User: How can a small binder grip a site where an exposed leucine and aromatic rings sit among glutamines, long charged side chains and backbone groups that need hydrogen bonds? The target is the sublancin immunity protein SunI-like PH domain-containing protein from Oceanobacillus.

Target sequence: MFDVKVIKEEDKIVIKWQLQKIKIPISEIMDVTNDESYAGEDKTANRIGYPYGTTDRIHIKTIKSNYIIYTSIGSVKEKILAFIENQH

Starting 83-residue minibinder: MELLVEEYSLRELVENAMFYDALEEAIGVPAKNVREVLNAASQAIAERVGLSKSNGPRIIRFLRRNYRTMTVDEAVAEIRKMA

Predicted starting complex, target first:
């Protein structure tokens, strides 16, 4: 089983999972929340990660597109929020 | 979104494509980025076995039918027969 990898590169959040690598400029992020539904409520969102056997659904709203991240790494939301807060 | 297909062997591409088929089943709704990945992976798979990229849909259909019941090695073997 493979979980997502989230890092910060300069002014971007980088999310890598399997064949996907997504770079989200922090300035474009409007909101980061937990989604309580199994598949995620936002049907328009890009989906990264594997929902089966994972515990968290992190919804990222941006000015361009939205994302749902499936993960079992419980700190991923807090990690993303910390990256946003430290944008300088 | 960056698609990392060039970094993977044929076996790895097939394994990942079958995993993305399973992902789409598990979420139960269309996921736009999953389809984009499957299209790119299938084209790369075709090229790796000597087929043109236009065989991508053929490979997608084969994997969609078989990902629950075939091993990765079985799927690779069947795809090589398409060439």
């Amino acid at each position: 089983m493979f979980d997502v990898k989230v890092i910060k590169e300069e002014d971007k959040i980088v999310i890598k999972w399997q064949l996907q690598k997504i770079k989200i400029p922090i300035s474009e992020i409007m909101d980061v929340t937990n989604d309580e539904s199994y598949a995620g409520e936002d049907k328009t969102a890009n989906r990264i990660g594997y929902p089966y056997g994972t515990t968290d659904r992190i919804h990222i709203k941006t000015i361009k597109s939205n994302y749902i991240i499936y993960t079992s790494i419980g700190s991923v939301k807090e990690k993303i929020l910390a990256f946003i807060e430290n944008q300088h | 979104m960056e698609l990392l297909v060039e970094e993977y062997s044929l076996r790895e591409l097939v394994e990942n494509a079958m995993f993305y088929d399973a992902l789409e089943e598990a979420i139960g709704v269309p996921a736009k980025n999953v389809r984009e990945v499957l299209n790119a992976a299938s084209q790369a798979i075709a090229e790796r076995v000597g087929l043109s990229k236009s065989n991508g849909p053929r490979i997608i259909r084969f994997l969609r039918r078989n990902y629950r019941t075939m091993t990765v090695d079985e799927a690779v073997a069947e795809i090589r027969k398409m060439a």

Model: It has to cover the greasy surfaces without leaving nearby polar groups unpaired. All structures and outcomes here come from a structure prediction model, so real binding may differ. Each mutant is built on and compared with the running best, initially your starting sequence.

User: Binder F19, in the first helix, rests against target Q18. Is the F19W mutant worse at binding than the running best?

Model: No, they're predicted to be comparable, so F19 stays. Tryptophan meets target M1 and Y50 instead, apparently trading one contact surface for another without a net gain.

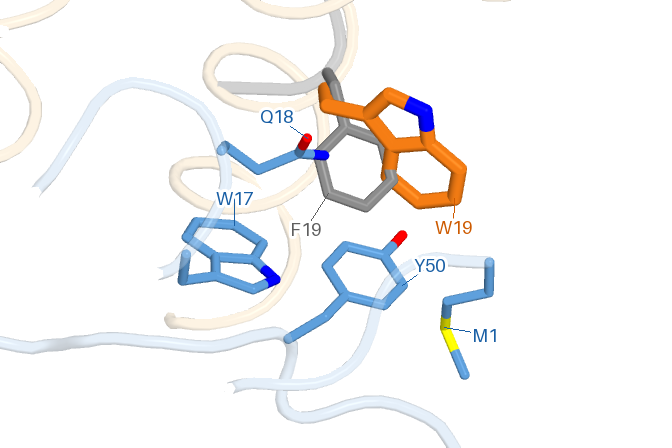
Binder F19W, with the old side chain gray, the new one orange, and target M1, W17, Q18 and Y50 blue. Throughout, dashed lines are the polar contacts of just the one model drawn; a bond that most other predictions lack is treated as absent in the text.

User: Binder V37, in the second helix, sits against target L19 and Q20. Could V37L give a tighter hold?

Model: No, a looser hold is expected. The mutant cannot be placed reliably, though leucine may reach too far for the space that valine fills.

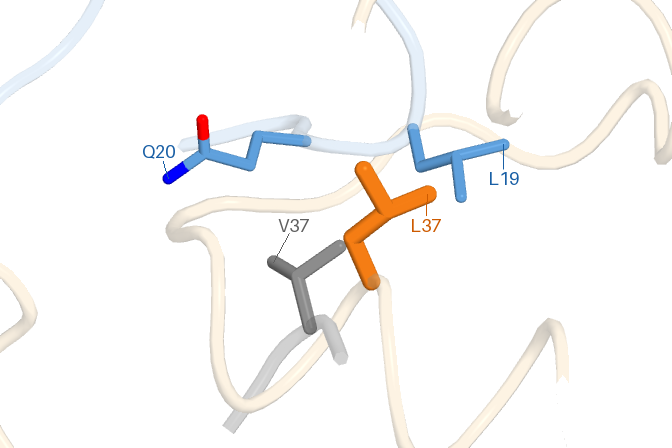
Binder V37L beside target L19 and Q20.

User: Binder loop residue L3 grazes target L19, while F19 contacts target Q18. Could L3G+F19D weaken the interaction?

Model: Yes, the prediction is weaker, with no dependable bound arrangement. Glycine may loosen the loop, and aspartate puts a charge where a ring was, but their effects cannot be separated.

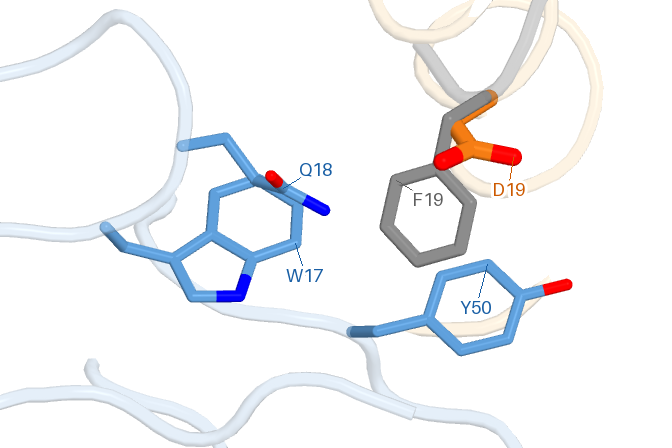
Binder F19D with target W17, Q18 and Y50.

User: Is L3R, changing only that lightly touching leucine, worse at binding than the running best?

Model: Yes, it is predicted to be worse. Its placement is uncertain, and leucine's slight contact does not explain the loss.

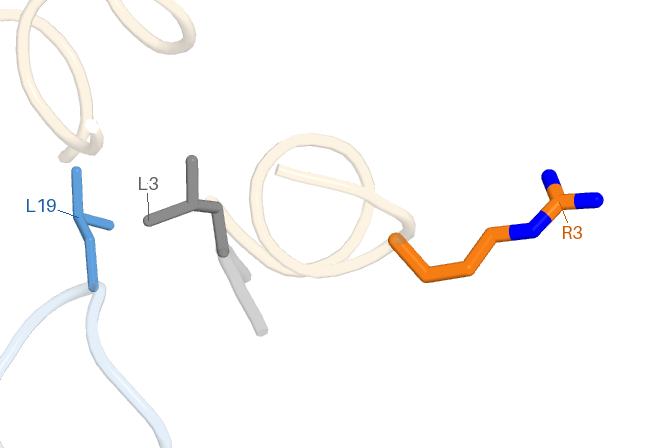
Binder L3R near target L19.

User: Binder V29, in the loop between the first two helices, just brushes target R47. Could V29F tighten the hold?

Model: Yes, a tighter hold is predicted, and V29F joins the running best. The ring lies against target K43 and R47, probably using the hydrocarbon stretches of their side chains. Hydrogen bonds also shift: binder N16 and N33 gain them with target Q18 and Q20, respectively, while binder Y8 loses its bond to the target backbone and Y20 changes backbone partners.

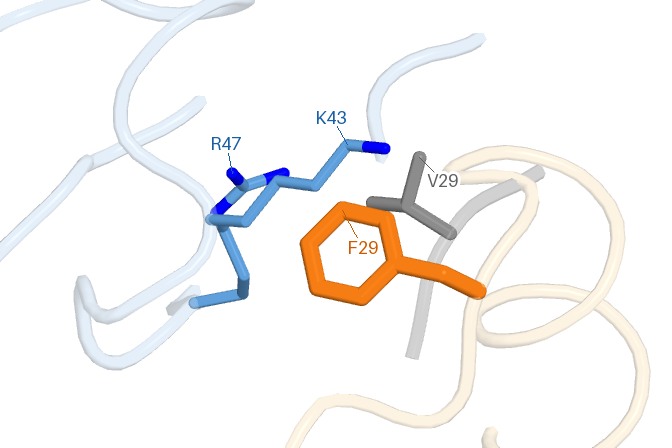
Binder V29F with target K43 and R47.

User: Binder loop residue L4 pairs backbones with target L19 and touches L19 and K21. Binder N33, in the second helix, contacts target N46 and hydrogen-bonds to Q20 and the R47 backbone. Could L4F+N33Y weaken the interaction?

Model: Yes, it is expected to weaken it greatly. No reliable complex emerges. Tyrosine may be too large to reproduce asparagine's hydrogen bonds, although the phenylalanine could also be responsible.

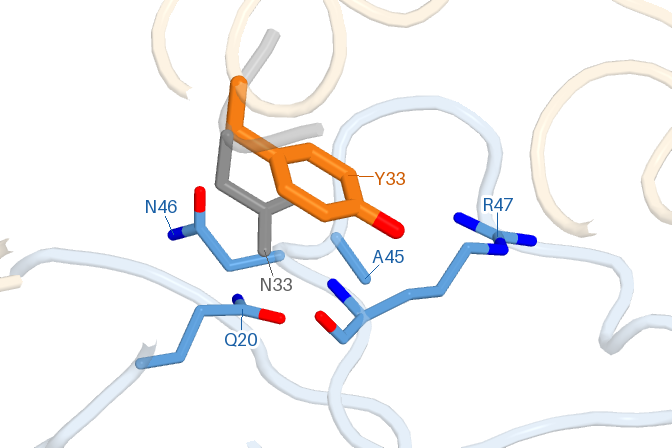
Binder N33Y with target Q20, A45, N46 and R47.

User: Binder loop residue E2 lies against target K21, their backbones hydrogen-bonded. Is E2Y worse at binding than the running best?

Model: No, their computed binding is comparable, and E2 stays. Tyrosine keeps both interactions and also reaches target K23. The backbone bond, available to either residue, may matter more than the added surface.

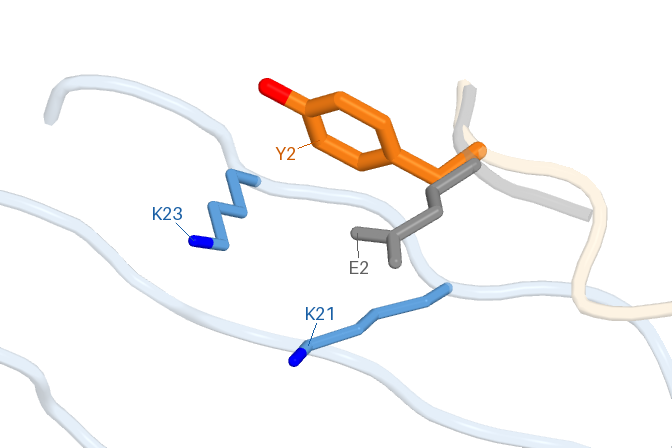
Binder E2Y with target K21 and K23.

User: Binder N16, in the first helix, hydrogen-bonds to target Q18 and touches Q18 and L19. Binder V37 meets target L19 and Q20. Could N16Y+V37Y give a tighter hold?

Model: No, the modelled hold is looser and the geometry unresolved. Two bulky rings may crowd target L19, but neither can be blamed individually.

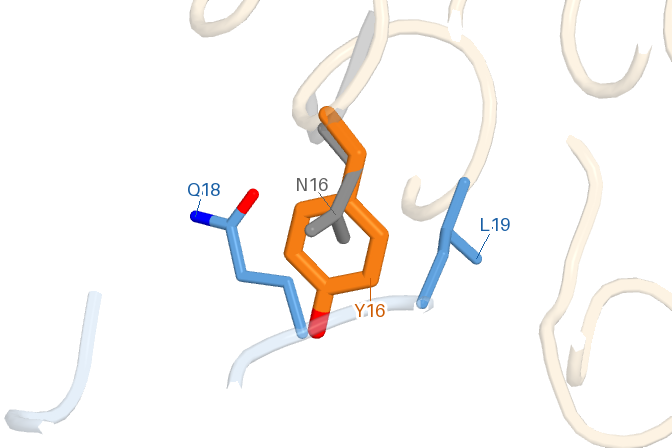
Binder N16Y with target Q18 and L19.

User: Binder F29 rests against target K43 and R47. Could F29H weaken the interaction?

Model: Yes, a large loss is predicted. There is no trustworthy bound structure, but a smaller, more polar ring plausibly covers those side chains less well.

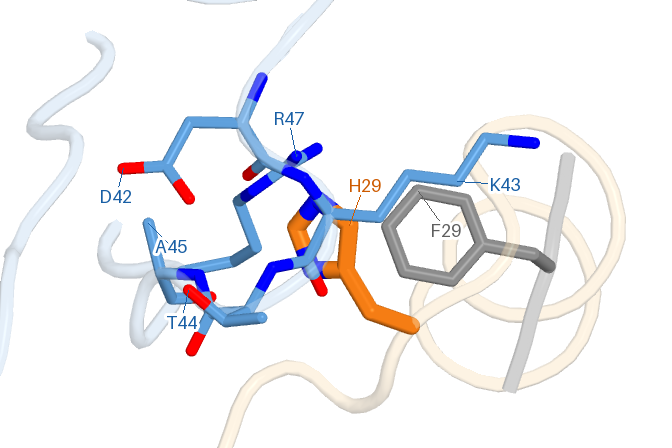
Binder F29H with target D42, K43, T44, A45 and R47.

User: Binder M1, at the tip of the opening loop, touches target Q20 and I22. Is M1Q worse at binding than the running best?

Model: No, it's predicted to be better, and M1Q is carried forward. Glutamine still touches target I22 and hydrogen-bonds to Q20, suggesting that this amide favors a polar partner. Meanwhile, binder N33 loses its bond to target Q20, and binder F19 gains contact with target W17 and Y50.

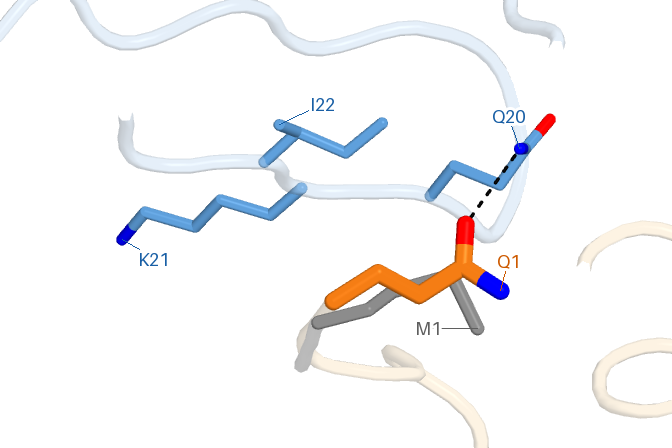
Binder M1Q with target Q20, K21 and I22.

User: Binder N16 now hydrogen-bonds to target Q18 and leans on L19. Could N16L give a tighter hold?

Model: Yes, the computed hold is tighter, so N16L enters the running best. Leucine gives up the hydrogen bond and nestles against both residues. Covering the target's leucine probably repays more than a surface hydrogen bond that competes with water.

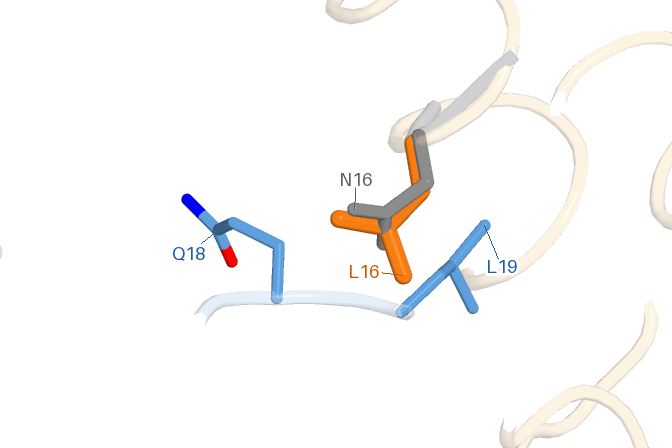
Binder N16L with target Q18 and L19.

User: Binder V37 still contacts target L19 and Q20. Could V37I weaken the interaction?

Model: Yes, predicted binding falls sharply. Isoleucine touches the same residues, while binder F19 loses contact with target Q18. The extra carbon may disturb a close fit, though the contacts hardly explain so large a loss.

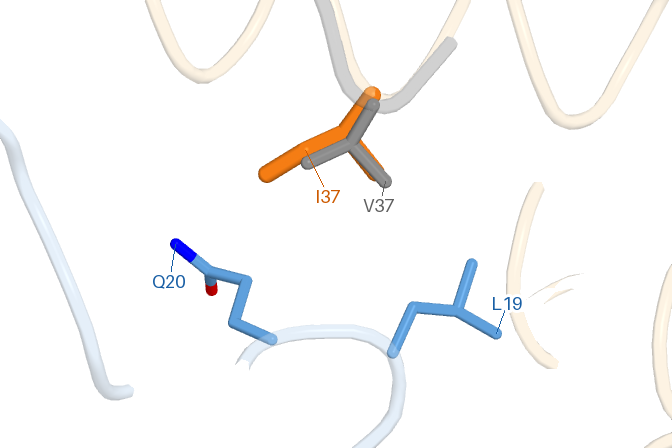
Binder V37I with target L19 and Q20.

User: With Q1 and L16 in the binder, F29 still meets target K43 and R47. Is F29H worse at binding than this running best?

Model: Yes, it is predicted to be worse here too. Histidine touches target K43 and hydrogen-bonds to R47, and binder F19 loses contact with target Q18. The new bond seems a poor replacement for phenylalanine's nonpolar face.

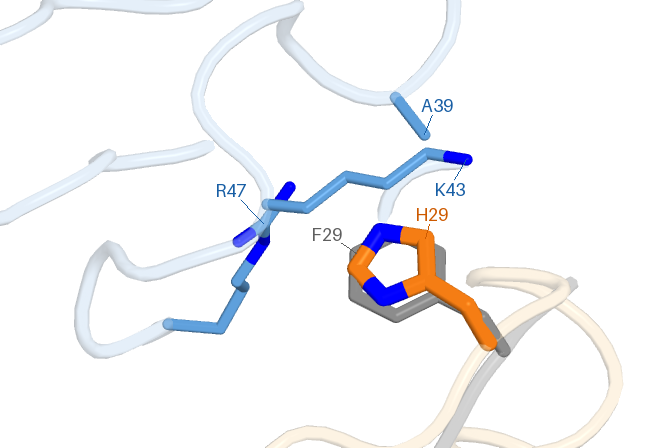
Binder F29H with target A39, K43 and R47.

User: Binder F19 contacts target W17, Q18 and Y50, while binder V34, in the second helix, scarcely reaches target R47. Could F19L+V34I tighten the hold?

Model: Yes, a tighter hold is expected, and both substitutions are kept. Leucine retains the ring's partners, isoleucine settles against target R47, and binder Y20 regains a hydrogen bond to the target W17 backbone. A closer nonpolar fit is plausible, but either substitution could supply the gain.

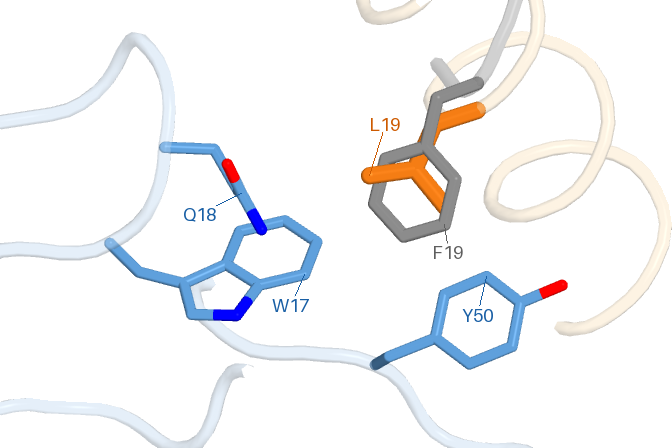
Binder F19L with target W17, Q18 and Y50.

User: Binder L4 touches target K16, L19 and K21 and pairs backbones with that L19. Could L4Q weaken the interaction?

Model: Unlikely; predicted binding stays similar, and L4 remains. Glutamine keeps the backbone bond but loses the side-chain contacts, and binder E2 loses its packing against target K21. Backbone pairing may be the main contribution here.

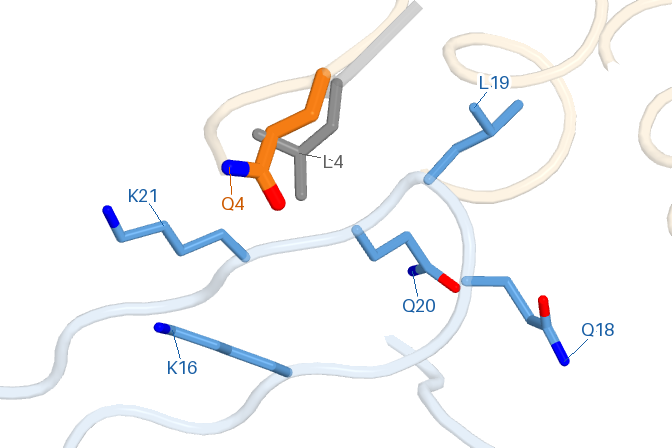
Binder L4Q with target K16, Q18, L19, Q20 and K21.

User: Binder L23, in the first helix, sits against target W17, Y50 and P51. Is L23M worse at binding than the running best?

Model: No, they're modelled as comparable, so L23 stays. Methionine keeps target W17 and Y50 and exchanges P51 for R47, I48 and Y70, while binder I27 loses target Y70. This patch seems to accept either hydrophobic chain.

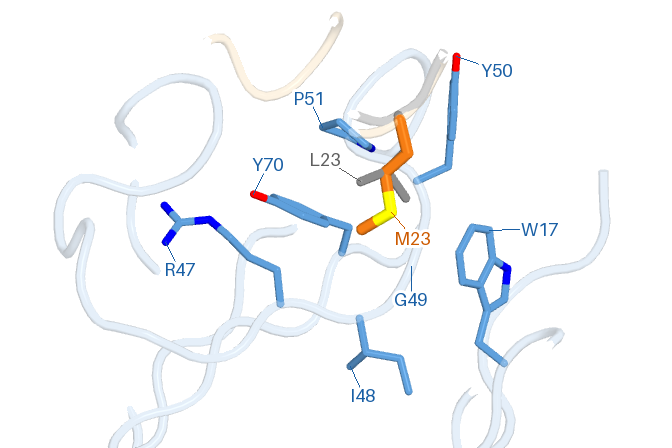
Binder L23M with target W17, R47, I48, Y50, P51 and Y70.

User: Binder Q1 hydrogen-bonds to target Q20. Could Q1L give a tighter hold?

Model: No, a far looser hold is predicted. Leucine touches target Q20 and I22 but, like methionine, lacks the amide that probably makes glutamine useful. Binder N33 picks up a bond to target Q20, while binder Y20 loses its bond to target W17 and binder I34 leaves target R47.

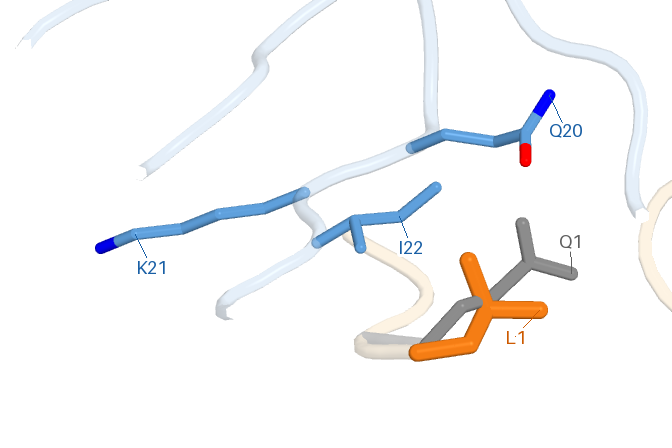
Binder Q1L with target Q20, K21 and I22.

User: Binder E2 contacts and pairs backbones with target K21, and binder loop residue A31 skims target R47. Could E2K+A31L weaken the interaction?

Model: Yes, it is expected to weaken it severely, leaving the binder's position uncertain. Lysine may repel target K21, or leucine may crowd the loop; neither is examined alone.

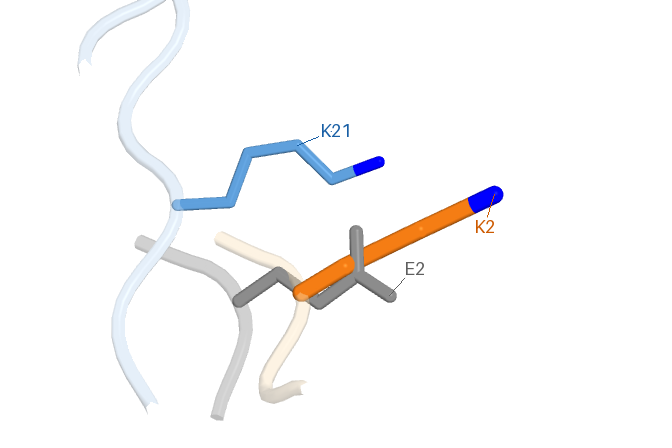
Binder E2K beside target K21.

User: Which design is best overall?

Model: The one carrying M1Q+N16L+F19L+V29F+V34I, which has a confidently modelled interface and is predicted to bind far better than the start.

Its sequence: QELLVEEYSLRELVELAMLYDALEEAIGFPAKNIREVLNAASQAIAERVGLSKSNGPRIIRFLRRNYRTMTVDEAVAEIRKMA

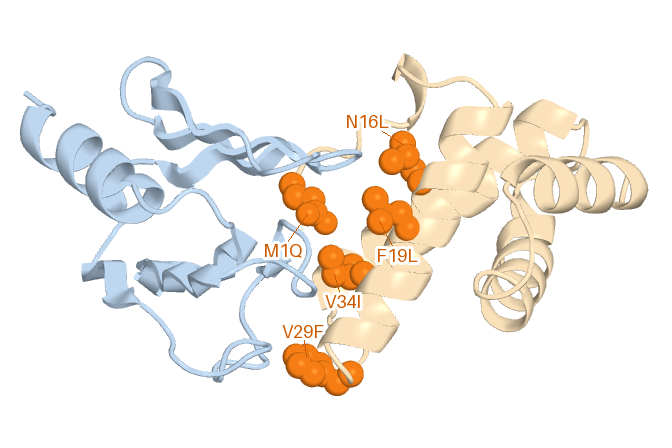
The whole final complex, with the target pale blue, the binder pale orange and the substituted side chains as orange spheres.

User: What does this target want from a binder?

Model: The predictions favor well-fitted nonpolar side chains around a few hydrogen bonds. In the first helix, binder L16 covers target Q18 and L19, while binder L19 and either leucine or methionine at 23 cover target W17 and Y50. Binder Y20 bonds to target Q20 and the nearby backbone, though no mutant tests it. Around target R47, the favored binder has phenylalanine at 29, along with N33 and I34, whose individual contributions remain unseparated.

In the binder's opening loop, the predictions favor glutamine at 1 to partner target Q20, and backbone pairing at 2 and 4, where side chains have some freedom. They argue against leucine at 1, arginine at 3, histidine at 29 and enlarging valine at 37, even by one carbon. The combinations L3G+F19D, L4F+N33Y, N16Y+V37Y and E2K+A31L are also disfavored.